# Designing an antibody Fv against a bacterial FHA domain-containing protein

Target sequence: MWTLVVRKSPSLRAGAAFSFSTGAHALAGRAPETDIHLDDTFVSSKHALFEATPAGLQVEDLRSTNGTQVNGADISGARVLLPGDRVEIGDTVFEVEVR

Starting Fv, heavy and light variable domains: VH: EVKLHQSGAELVNPGASVKISCKAPGYTFLDYSFEWVKQRPGHGLEWIGEIYPINGGTNYNEKFKDKATFTADTSSNTAYMQLSSLTSDDSAVYYCAKPYAAYWGQGTTVTVSS VL: DIELTQSPSSMYASLGERVTITCKASQDVSILFNWFQQKPGKSPKTLIYHLDMLMDGVPSRFSGSGSGQDYSLIISSLEFEDMGIYYCLQLYNLPWTFGGGTKLELK

The site combines target strand residues, including H25, L27, L49, E51 and E60, with loop residues such as K46, T53 to A55 and R63. Numbering runs sequentially along each chain. All structures and binding changes here are computed, and none is confirmed by measurement.

## 1. Heavy Y100N and light D52A

Heavy Y100 hydrogen-bonds to target E51 and Q58 and packs against E60, while light D52 forms a salt bridge with target K46. The variant is predicted to bind less tightly than the starting design. N100 only grazes E60 and A52 loses K46, so the shorter side chains probably cost useful polar contacts.

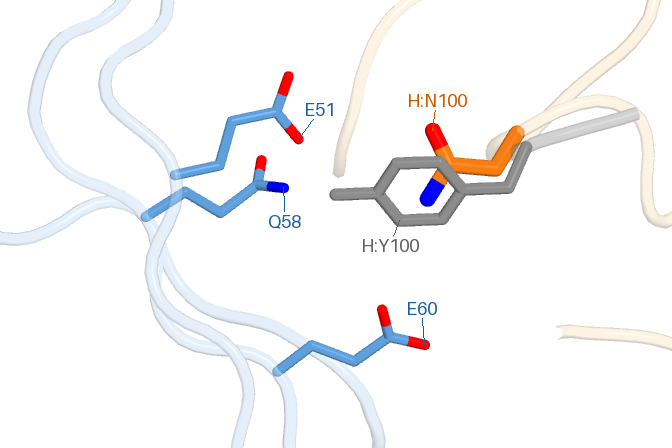
Heavy Y100N near target E51, Q58 and E60, with the old side chain gray, the new one orange and target residues blue. Only one of the repeated predictions is pictured each time, with dashes for its possible hydrogen bonds; some don't hold up in repeat predictions, and the text doesn't count them.

## 2. Light I31Q and Y49F

Light I31 rests against target L27, and light framework residue Y49 against target R63. These swaps are expected to weaken binding greatly. No reliable pose emerges. Placing a polar group beside leucine or removing the tyrosine hydroxyl could be responsible.

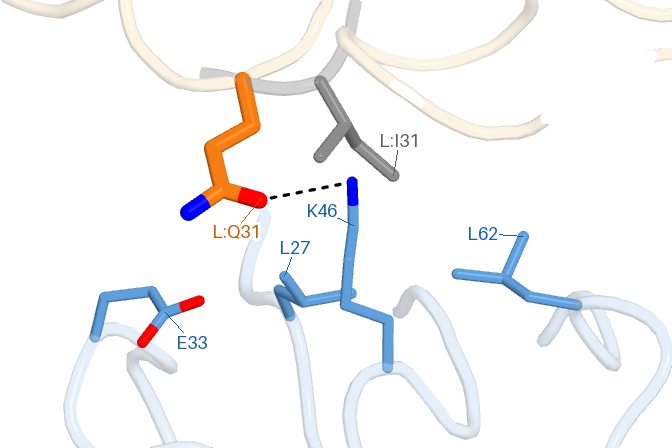
Light I31Q with target L27, E33, K46 and L62.

## 3. Heavy G57K and light Y49A

Heavy G57 lies at the edge of contact with target P54, and light Y49 packs against target R63. Calculations indicate that the pair strongly disfavors complex formation. K57 reaches P54, but A49 loses contact and the pose shifts. The missing ring may remove support, or the long lysine may fit poorly.

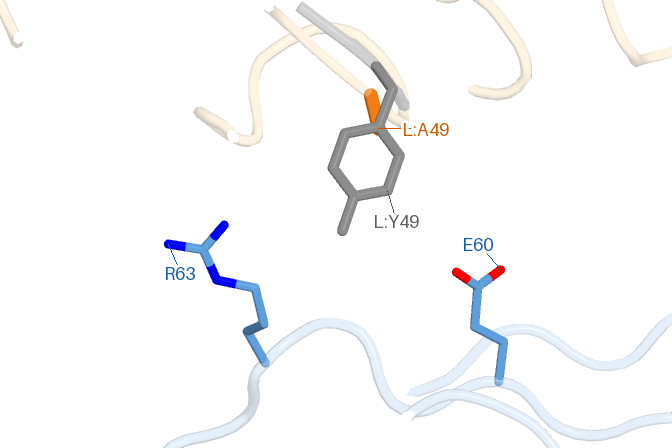
Light Y49A with target E60 and R63.

## 4. Light D52S and Y92V

Light D52 pairs with target K46, while light Y92 packs against target H25 and hydrogen-bonds to it through its backbone. The modelled complex is much weaker than that of the best design so far. S52 loses the salt bridge, and V92 only brushes target G23 and H25. New hydrogen bonds from light S30 and Y49 apparently cannot compensate.

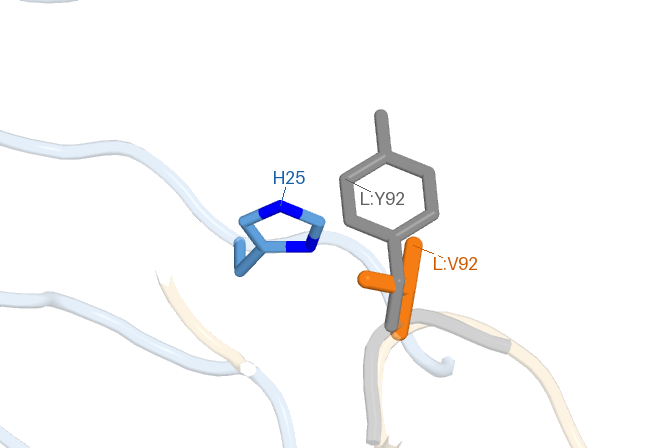
Light Y92V beside target H25.

## 5. Light D52V and L54F

Light D52 supplies the charge opposite target K46, and the light L54 backbone hydrogen-bonds to target R63. The swaps are expected to weaken binding sharply. F54 keeps the backbone bond, but V52 loses K46, and heavy Y100 loses its bond to target E51. Each D52 replacement accompanies a setback, suggesting that the charge matters.

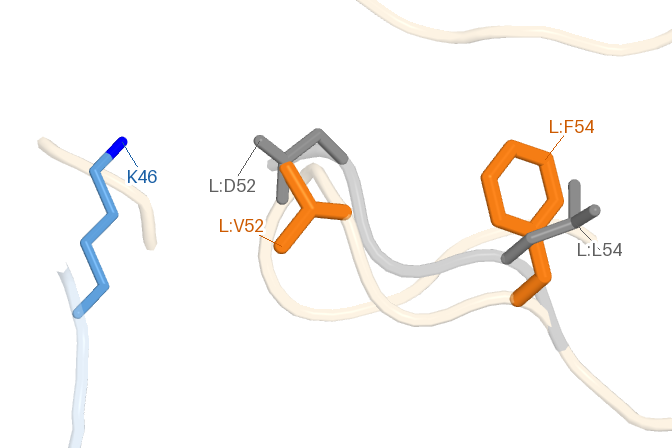
Light L54F and D52V with target K46.

## 6. Heavy Y100R and light I31W

Heavy Y100 bonds to target E51 and Q58, and light I31 touches target L27. By calculation, this pair disfavors complex formation. R100 trades the tyrosine's contacts for a salt bridge with E51, and W31 spreads across target L27, L49 and L62. The added contacts leave the decline unexplained.

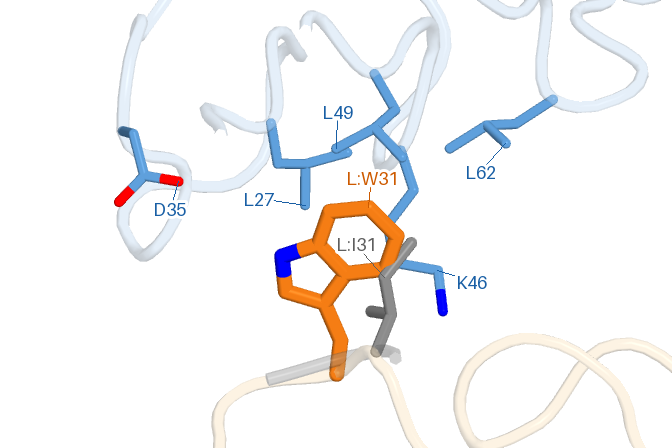
Light I31W among target L27, D35, K46, L49 and L62.

## 7. Heavy Y52N and light L54T

Heavy Y52 lies across target T53, P54 and A55, while light L54 holds target R63 through its backbone. The variant is predicted to bind far less tightly than the best design so far. Its placement is uncertain. Threonine could still offer the backbone bond, so losing the broad tyrosine surface seems the likelier cause.

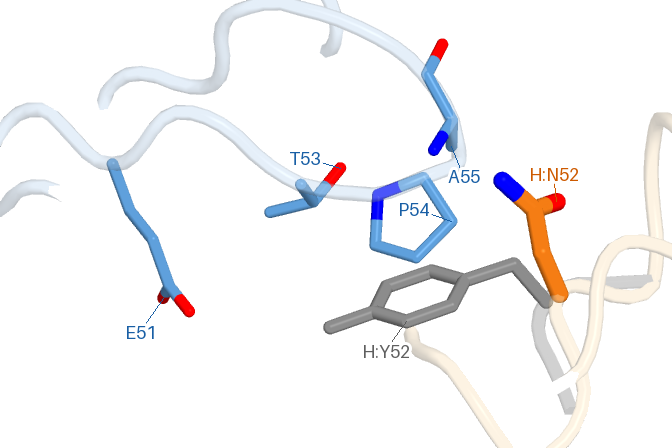
Heavy Y52N, overlaid on the earlier pose, with target E51, T53, P54 and A55.

## 8. Heavy Y100R and light D56E

Heavy Y100 contacts target E51, Q58 and E60, and light D56 only skims target R63. These swaps are expected to leave binding about as it is. R100 again pairs with E51, while E56 makes no lasting contact. The salt bridge may offset the lost hydrogen bonds, which points tentatively to I31W as the liability in design 6.

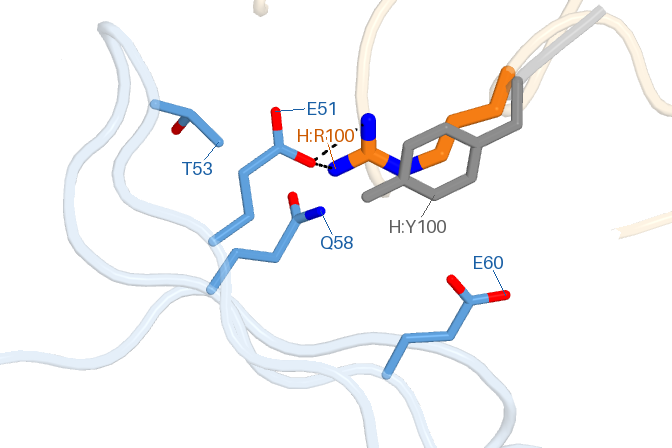
Heavy Y100R with target E51, T53, Q58 and E60.

## 9. Heavy D31T and light P95V

Neither heavy D31 nor light P95 steadily touches the target. Calculations indicate that the pair favors complex formation, and both swaps are carried forward. The new residues also lack steady contacts, but light L94 now packs against target G23, E51 and T53, while light Y92 loses its bond to target H25. Replacing the neighboring proline may let CDR-L3 settle differently.

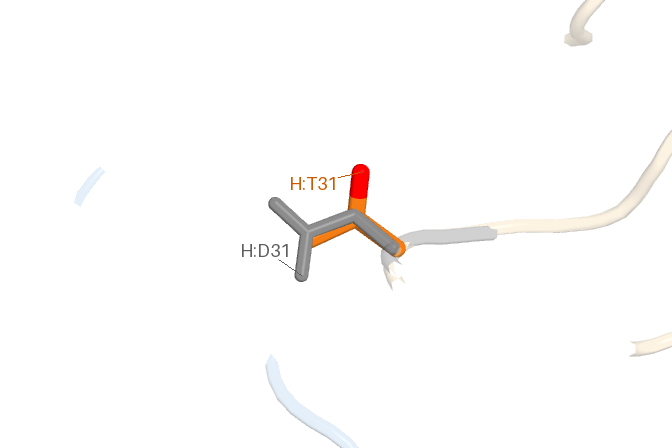
Heavy D31T, with no target residue close enough to show.

## 10. Heavy Y52T and N55I

Heavy Y52 covers target T53 to A55, while heavy N55 hydrogen-bonds to the target P54 backbone and packs against A55. Predicted binding is far weaker than for the best design so far, now design 9. No dependable pose is found. Removing both the ring and the amide probably undoes CDR-H2's hold on this loop.

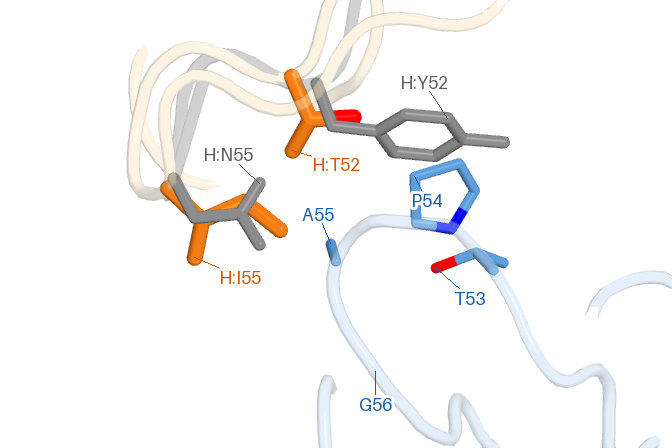
Heavy Y52T and N55I, overlaid on the earlier pose, with target T53, P54, A55 and G56.

## 11. Heavy N55M and N59F

Heavy N55 bonds to the backbone of target P54, a residue that heavy N59 just reaches. The swaps are expected to weaken binding considerably. M55 still packs against target A55 but loses the hydrogen bond, and F59 finds no stable partner. Hydrophobic side chains may poorly serve the loop's polar backbone.

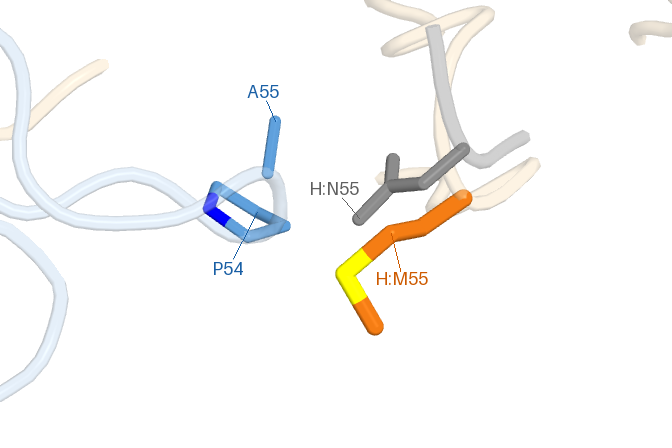
Heavy N55M beside target P54 and A55.

## 12. Heavy N55L and light D56W

Heavy N55 contacts target P54 and A55, and light D56 forms a salt bridge with target R63 in the best design so far. The calculations indicate that this pair disfavors complex formation. L55 loses contact and W56 merely grazes R63. Either lost polar interaction could explain the decline.

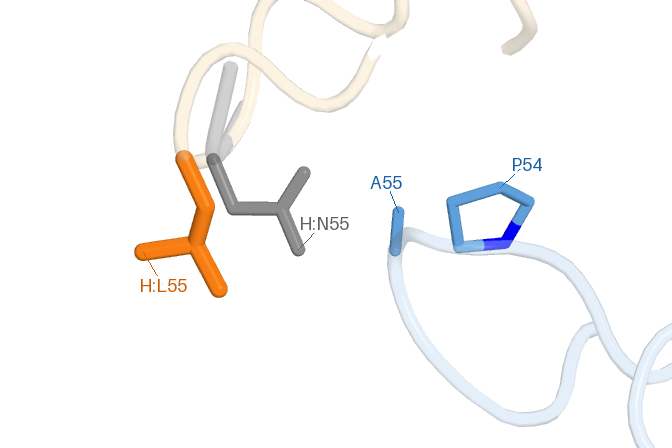
Heavy N55L beside target P54 and A55.

## 13. Heavy G57A and light L91K

Heavy G57 and light L91 make only marginal contact with target P54 and E51, respectively. The variant is predicted to bind more tightly than the best design so far, and both swaps are kept. A57 packs against target P54 and A55, K91 forms a salt bridge with E51, and heavy N55 shifts its bond to the A55 backbone. A small methyl group and a complementary charge may both contribute.

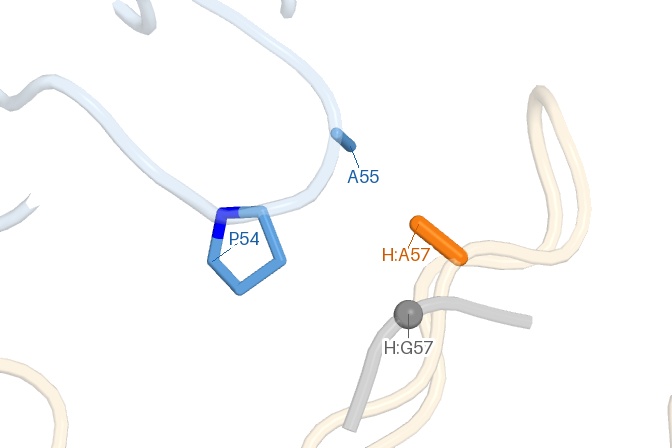
Heavy G57A beside target P54 and A55.

## 14. Heavy P99N and light M55L

Heavy P99 and light M55 have no persistent target contacts. The swaps are expected to improve binding over design 13, and both are kept. N99 makes no steady contact, L55 only brushes target R63, and heavy Y32 loses its bond to the target A78 backbone. These contacts do not explain the gain.

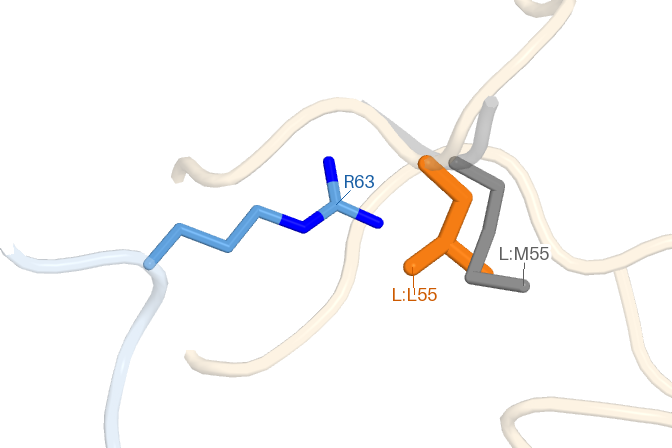
Light M55L near target R63.

## 15. Heavy I54Y and light L94Y

Heavy I54 packs against target V80, and light L94 against target G23 and P54. Calculations indicate that the pair disfavors complex formation relative to design 14. Y54 retains V80, while Y94 adds packing against target T22 and T53 and a hydrogen bond to the A52 backbone. The rings may fit less comfortably, although the contacts show no clear cause.

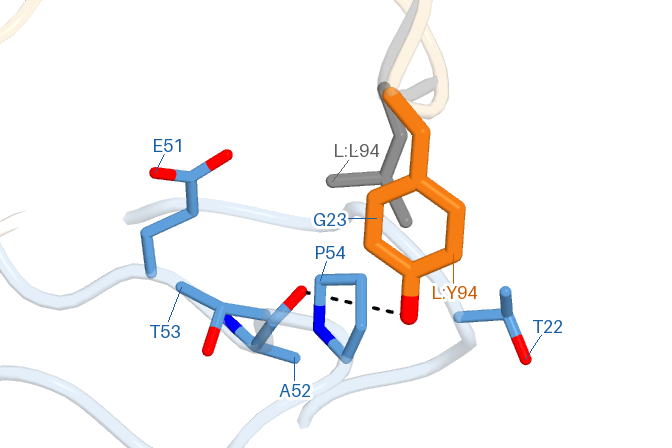
Light L94Y with target T22, G23, E51, A52, T53 and P54.

## The best design and what the target wants

Design 14 is best overall, with a confidently modelled interface and much stronger predicted binding than the start. It carries heavy D31T, G57A and P99N, and light M55L, L91K and P95V.

Final sequence: VH: EVKLHQSGAELVNPGASVKISCKAPGYTFLTYSFEWVKQRPGHGLEWIGEIYPINGATNYNEKFKDKATFTADTSSNTAYMQLSSLTSDDSAVYYCAKNYAAYWGQGTTVTVSS VL: DIELTQSPSSMYASLGERVTITCKASQDVSILFNWFQQKPGKSPKTLIYHLDMLLDGVPSRFSGSGSGQDYSLIISSLEFEDMGIYYCLQKYNLVWTFGGGTKLELK

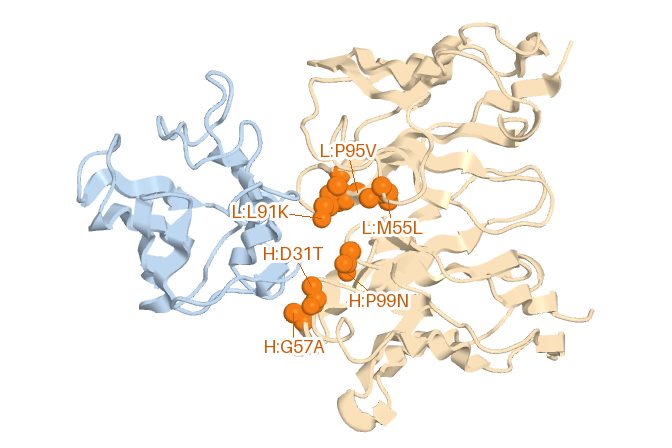
The final complex, with the target pale blue, the binder pale orange and side chains that differ from the start as orange spheres.

Because every swap comes paired, preferences at single positions are inferences. At the target T53 to A55 loop, the predictions favor a ring at heavy 52, a hydrogen-bonding amide at heavy 55 and a small alanine at heavy 57. They also favor complementary charges: light D52 for target K46, light D56 for R63 and light K91 for E51.

Light Y49 and H50 supply hydrogen bonds to target E60, while heavy Y32 packs against Q58, E60 and A78. Medium aliphatic side chains appear to suit light 31 against target L27 and L49, heavy 54 against V80, and light 94 against G23 and P54. The predictions argue against aromatic rings at those three positions, neutralizing light D52, replacing light Y49, shrinking heavy Y52 or making heavy 55 hydrophobic.